# Changing a minibinder against a cation transporter from Anaerolineales

Target, the Anaerolineales cation transporter: MVDIVLNLESLQKPANATHLAQALKQVSGVTAVHIDPITLQTAVAYDPQKADTFTLVTAAQDNDYRVLTESVTLFVGGMSCASCAFHVETALTDVPGVVAADVDLQTGETAVTITDNEIGLNTLFEAIEEAGYYPSGLVFHQTIIDR

Starting minibinder: GYRFPFKNNVIPFPNRRVSIEELLEELEKNGESVEREVEVKFSKGSRYLATITLTLEGDDLYLRIDFKKLPN

The two are predicted to dock like this:
Amino acid sequence: MVDIVLNLESLQKPANATHLAQALKQVSGVTAVHIDPITLQTAVAYDPQKADTFTLVTAAQDNDYRVLTESVTLFVGGMSCASCAFHVETALTDVPGVVAADVDLQTGETAVTITDNEIGLNTLFEAIEEAGYYPSGLVFHQTIIDR
Amino acid sequence: GYRFPFKNNVIPFPNRRVSIEELLEELEKNGESVEREVEVKFSKGSRYLATITLTLEGDDLYLRIDFKKLPN
């Protein structure tokens, strides 16, 4: 069993946390859902053989919630072909809290989309090593608006 | 302030934690770029030299990590 936290914003007003909790509980493999009624932080416990972060995010979006995410660029060594890229993408999306991973073979960059900010970047790098590749770096960028 | 996709603006490794806040303080003292090298170890014992660079270019803040694998 695995736990993740989704950070959500309701697109409907008023938000209906009870309806969202019922919808998430209907996803195969979900065993528990807890929604903070003020912040909408949503803890989900699930069987990772039946569901993944993408499945849970899709269910929330289908119920008119926007899932708040962060994106980082990882650099992965040892990739030479499209099947290598797919293995890396799969290894990353198997990490709880990763929504998507997209390798750009032309640039060699891997864009990783994360919803659960409790995961450590070391976990992503270790998933790369388990898949048979090696981490070579990371870039994160932000434009400063309020100093 | 600054916001990174790391809890509490700390880069966590099993053998040490790297504070982005400390790097930001150094950036304010030293101008447009700060670099720090640390040895890190992943959970399975792999060792890397991590070169962490924080760079300010106009209104854009970049965090870069480069890993060089170390012999066991």
């Amino acid at each position: 069993m695995v736990d993740i936290v989704l950070n959500l914003e309701s697109l409907q007003k008023p938000a209906n946390a009870t309806h969202l909790a019922q919808a998430l509980k209907q996803v195969s493999g979900v065993t528990a859902v807890h929604i903070d009624p003020i912040t909408l932080q949503t803890a989900v416990a699930y069987d990772p053989q039946k569901a993944d972060t993408f499945t849970l995010v899709t269910a929330a979006q289908d119920n008119d919630y926007r899932v708040l995410t962060e994106s980082v660029t990882l650099f992965v060594g040892g990739m030479s072909c499209a099947s290598c890229a797919f293995h890396v993408e799969t290894a990353l999306t198997d990490v709880p809290g990763v929504v998507a991973a997209d390798v750009d073979l032309q640039t060699g960059e891997t864009a990783v989309t994360i919803t659960d900010n409790e995961i450590g970047l070391n976990t992503l790098f270790e998933a790369i090593e388990e898949a048979g590749y090696y981490p070579s770096g990371l870039v994160f960028h932000q434009t400063i608006i309020d100093r | 302030g600054y916001r990174f996709p790391f809890k509490n603006n700390v880069i966590p490794f099993p053998n040490r934690r790297v504070s982005i806040e400390e790097l930001l303080e150094e950036l304010e003292k030293n101008g447009e770029s700060v670099e720090r090298e640390v040895e890190v170890k992943f959970s399975k014992g792999s060792r890397y030299l991590a070169t962490i660079t924080l760079t300010l270019e106009g209104d854009d803040l970049y965090l870069r990590i480069d890993f060089k694998k170390l012999p066991n």

Every structure and binding outcome here comes from computation rather than measurement.

## D59Y

The predicted binding outlook for D59Y is neutral. Binder residue 59 sits in a loop and forms a backbone-to-backbone hydrogen bond with target I144. Tyrosine keeps that bond and rests against target R147, but the added contact brings no evident benefit. The starting sequence remains the working design.

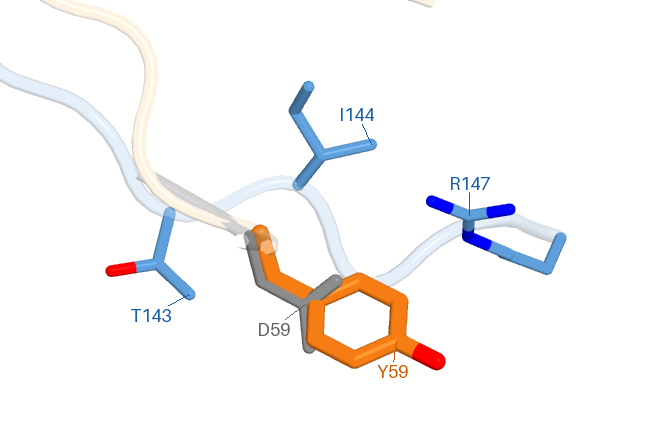
D59Y near target T143, I144 and R147, with the old side chain gray, the new one orange and target residues blue. These views use one predicted model apiece and draw its polar contacts as dashes; a bond that most other predictions lack is treated as absent in the text.

## D66V

Compared with the working design, D66V produces tighter predicted binding. Both side chains, on the binder's fifth strand, only graze target S136 and G137, and binder D60 loses a hydrogen bond to target H141, so the contacts do not explain the gain. Valine favors strands and may steady this one, which pairs with the target's backbone. D66V is carried forward.

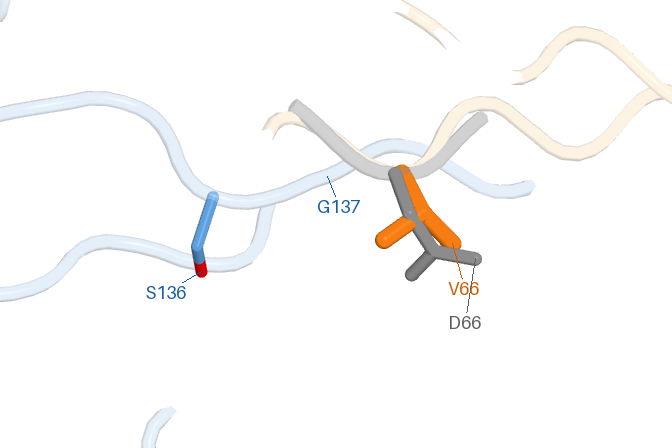
D66V beside target S136 and G137.

## R3H+S43N+Y48L

R3H+S43N+Y48L likely disfavors formation of the modelled complex. In the binder's loops, H3 replaces a salt bridge to target E70 with a hydrogen bond and packing, while N43 still bonds to target E126 but loses the backbone hydrogen bond. On the fourth strand, L48 gives up tyrosine's hydrogen bond to target E129 and its contact with E129 and P135. Any of these losses could matter, and none of the changes is kept.

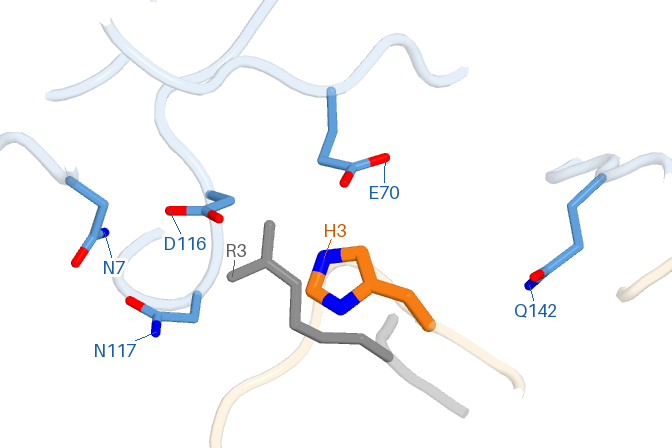
R3H among target N7, E70, D116, N117 and Q142.

## Y62W

Carrying Y62W, the modelled complex appears about as stable as with the working design. On the binder's fifth strand, tyrosine lies against target H141, and the larger tryptophan also reaches target V139. The wider coverage seems to add little, so Y62 stays.

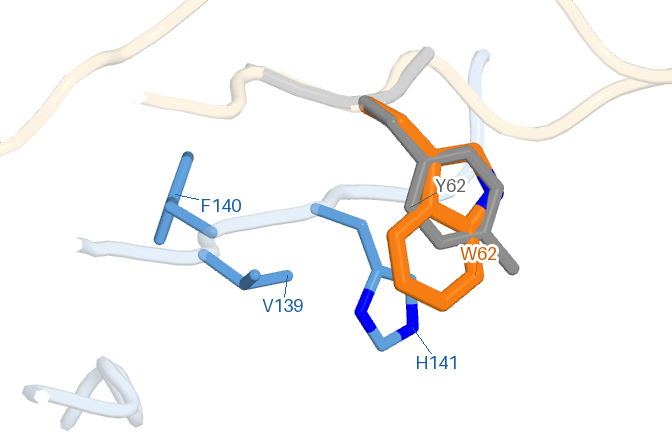
Y62W alongside target V139, F140 and H141.

## D59N

Following D59N, the binder is expected to hold the target about as tightly as before. Removing the charge breaks this loop residue's salt bridge with target R147 but preserves its backbone bond to target I144. The salt bridge therefore looks dispensable, and the working design is unchanged.

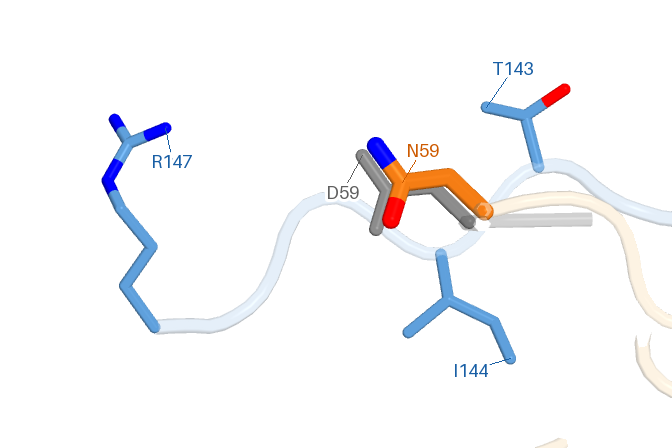
D59N near target T143, I144 and R147.

## F6V

For F6V, the computed binding outlook is neutral. Valine in this binder loop touches target L121 as phenylalanine does, and binder L63 gains contact with target L138. A smaller hydrophobic side chain apparently suffices, but with no advantage to it, F6 remains.

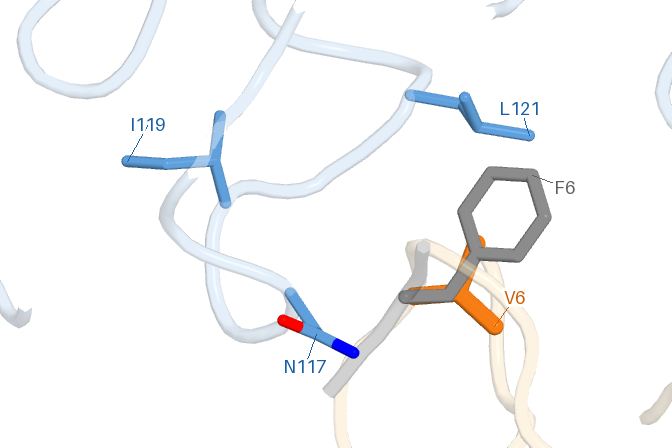
F6V with target N117, I119 and L121.

## R64F

Relative to the working design, R64F gives looser predicted binding. Either residue on the binder's fifth strand leans on target V139, and binder F67 even gains contact with target G137, so no lost contact accounts for the drop. Arginine's charge or flexibility may suit this spot better than a rigid ring. R64 is retained.

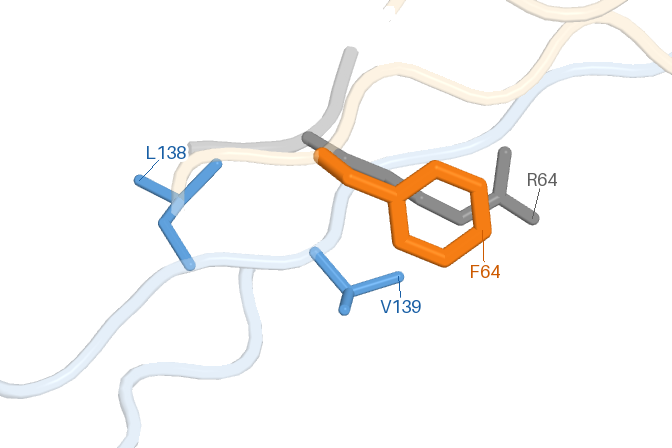
R64F next to target L138 and V139.

## F13Y

F13Y likely leaves predicted complex formation unaffected. Phenylalanine on the binder's first strand meets target F125, whereas tyrosine finds no lasting partner. Binder L63 gains contact with target L138, while binder Y48 stops packing against target E129. These shifts may offset one another or simply be minor, and the mutant is set aside.

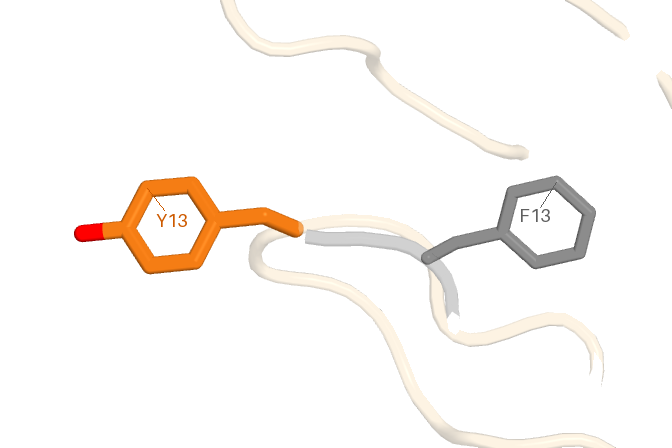
F13Y, with the old binder laid onto the new pose and no target residue close enough to draw.

## F42Y

With F42Y, the complex appears less stable in the prediction. Phenylalanine on the binder's third strand nestles against target F125, E126, E129 and P135. Tyrosine keeps the first two and reaches target N122, but loses E129 and P135. The added hydroxyl plausibly shifts the ring out of a snug site, and the change is dropped.

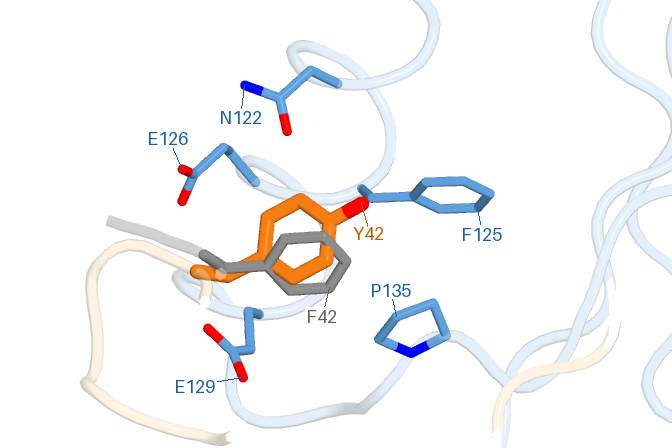
F42Y among target N122, F125, E126, E129 and P135.

## K44N

After K44N, the binder is predicted to bind less tightly. Lysine in this binder loop forms a salt bridge with target E130, while the shorter, neutral asparagine hydrogen-bonds to target E129 instead. This suggests that the acidic face of the target helix prefers a long, positive partner. The working design keeps K44.

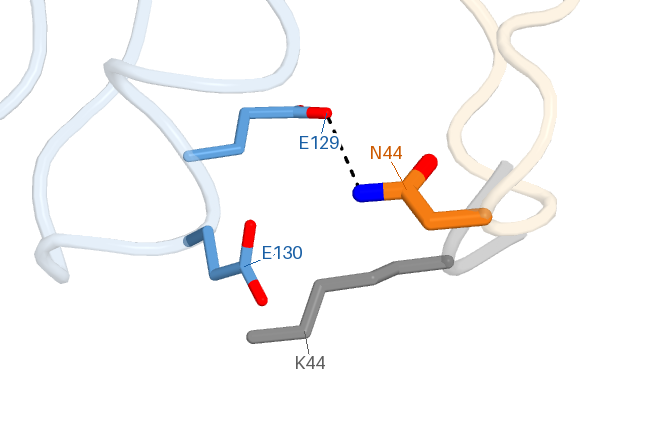
K44N facing target E129 and E130.

## F42M

The predicted binding outlook for F42M is positive. Methionine on the binder's third strand keeps the contacts with target F125, E126 and E129 and lets go of P135, so the gain does not come from reaching more residues. Its flexible, nonpolar chain may fit the helix more comfortably than the ring of either phenylalanine or tyrosine. F42M joins D66V in the working design.

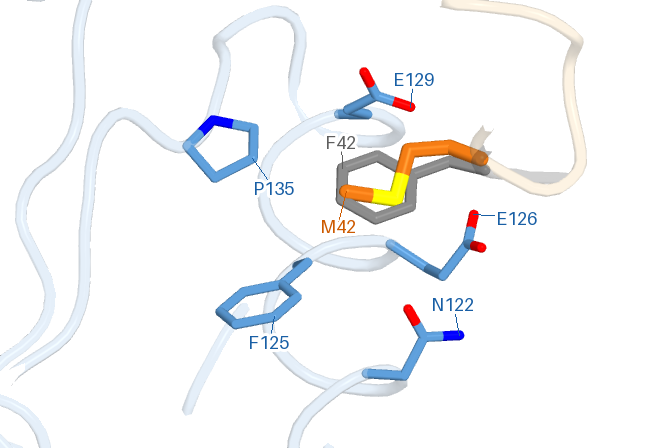
F42M among target N122, F125, E126, E129 and P135.

## P12E+S43A+K44R

Set against the working design, P12E+S43A+K44R produces tighter computed binding. On the binder's first strand, E12 only brushes target N122, against which proline rests. In the loop after the third strand, A43 loses serine's side-chain hydrogen bond to target E126 but keeps the backbone one. Binder R44 preserves the salt bridge to target E130 and adds packing against E129 and E130.

Elsewhere, binder K7 gains a backbone bond with target I119, binder F6 meets target F140, and binder P5 exchanges target L121 for E70. Arginine's broader contact is one plausible contributor, but this mutant cannot separate the three changes. All are carried forward.

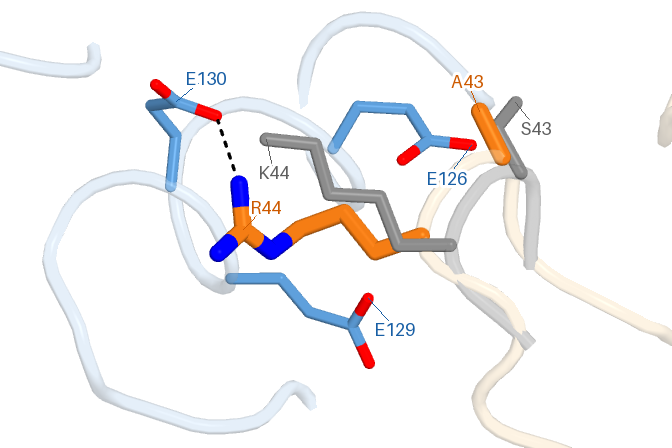
K44R and S43A beside target E126, E129 and E130.

## Y62W in the updated design

Y62W likely makes no difference to formation of the modelled complex. Tryptophan again adds target V139 to the contact with H141, while binder L63 gains target L138 and binder P5 loses target I114. The same outcome in two backgrounds suggests that extra aromatic bulk offers little here. Y62 stays.

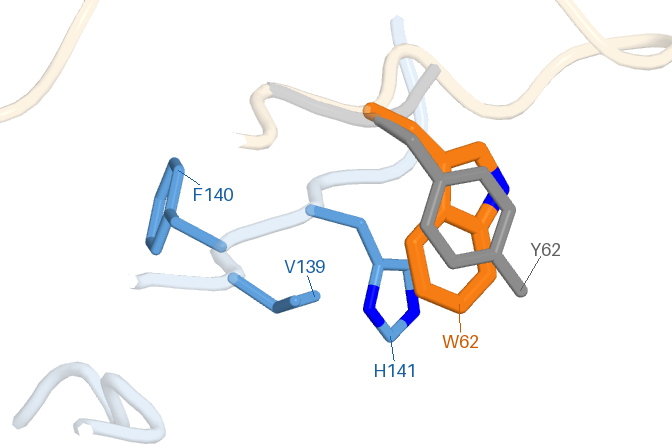
Y62W with target V139, F140 and H141.

## S46R

Carrying S46R, the predicted complex looks about as stable as before. Serine on the binder's fourth strand hydrogen-bonds to target E129, and arginine lies against that glutamate without forming a salt bridge. Placing opposite charges near each other does not ensure that they pair. S46 is retained.

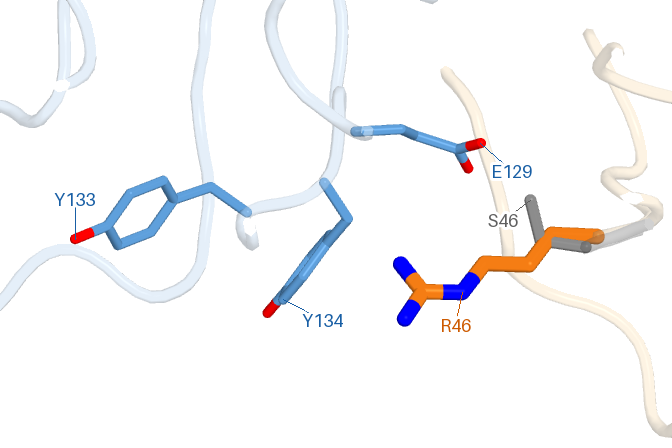
S46R near target E129, Y133 and Y134.

## F67L

Following F67L, the binder is expected to bind about as tightly as the working design. Leucine on the fifth strand preserves the packing against target F125, P135 and S136 and the backbone bond to S136, so a ring seems unnecessary. New contacts elsewhere, including a salt bridge from binder R3 to target D116, yield no net gain. F67 remains.

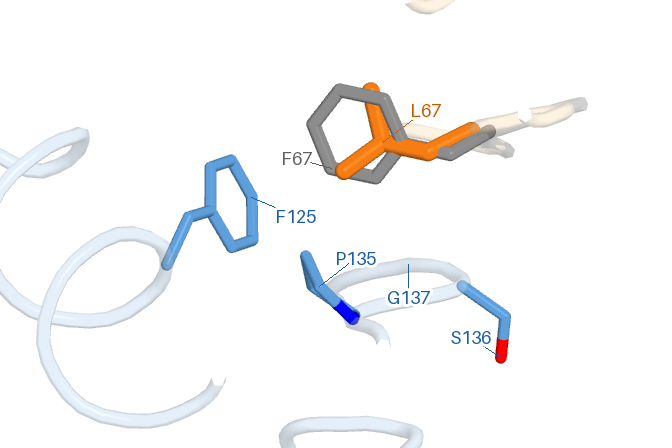
F67L against target F125, P135, S136 and G137.

## S19D

The modelled binding outlook for S19D is neutral. Neither serine nor aspartate at this site on the binder's second strand keeps in touch with the target, which probably explains why the new charge matters little. The change is not adopted.

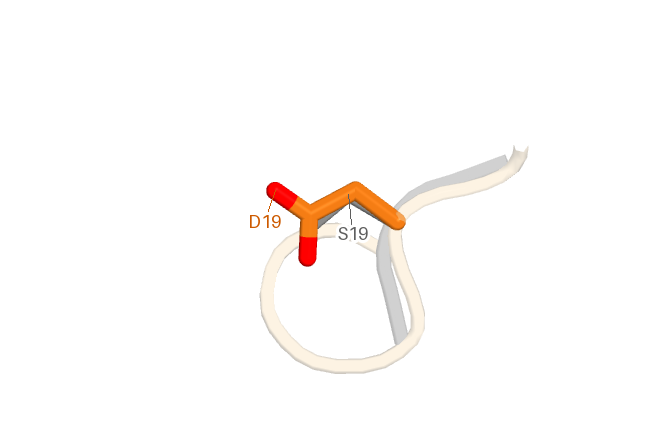
S19D, with no target residue near enough to be shown.

## A43S

Compared with the working design, A43S produces equivalent predicted binding. Returning serine to this binder loop restores the side-chain hydrogen bond to target E126 alongside the backbone one. Because this reversal has little effect, the earlier joint gain probably comes from P12E, K44R or both. A43 stays.

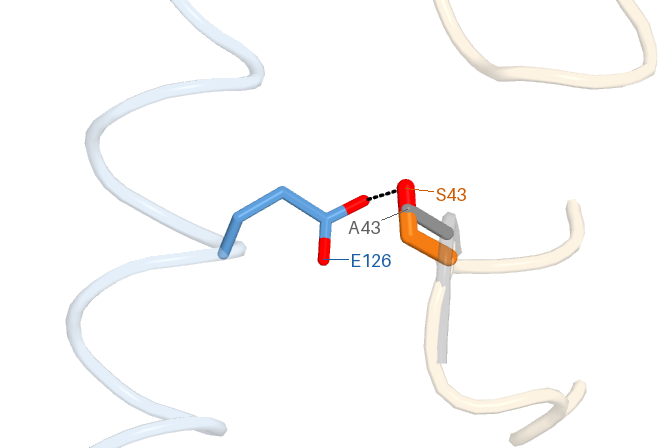
A43S beside target E126.

## P12E+F42M+S43A+K44R+D66V

The best design overall carries these five changes, and its predicted binding is far better than that of the starting minibinder. Its interface is modelled with confidence.

Final sequence: GYRFPFKNNVIEFPNRRVSIEELLEELEKNGESVEREVEVKMARGSRYLATITLTLEGDDLYLRIVFKKLPN

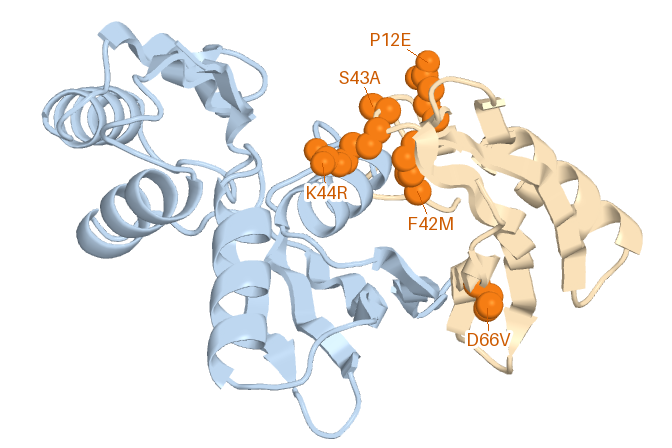
The whole final complex, with the target pale blue, the binder pale orange and side chains that differ from the start as orange spheres.

## What this target wants from a binder

The predictions favor a binder that pairs a strand with the target's own. Binder L61, L63, I65 and F67 form backbone hydrogen bonds with target Q142, F140, L138 and S136, and binder D59 extends the pairing to target I144. Along this stretch of the binder, valine is preferred to aspartate at 66, perhaps for its strand propensity, and arginine to phenylalanine at 64. Position 67 accepts leucine or phenylalanine, 62 accepts tyrosine or tryptophan, and 59 tolerates losing its charge.

The other main surface is the target helix bearing F125, E126, E129 and E130. Here the models favor flexible, nonpolar methionine at binder position 42 and a long, positive side chain at 44 to pair with target E130. Alanine and serine serve equally at 43. Binder Y48 offers both packing and a hydrogen bond to target E129 and seems worth keeping, although it is replaced only alongside other changes. The binder's N-terminal loop adds hydrophobic contact with target L121, F140 and I144, with either phenylalanine or valine at position 6.

The predictions argue against tyrosine at binder position 42, asparagine at 44, phenylalanine at 64 and the combination R3H+S43N+Y48L. They also give little reason to enlarge a side chain merely to touch more of the target, since added bulk at 46, 59 and 62 leaves expected binding about the same.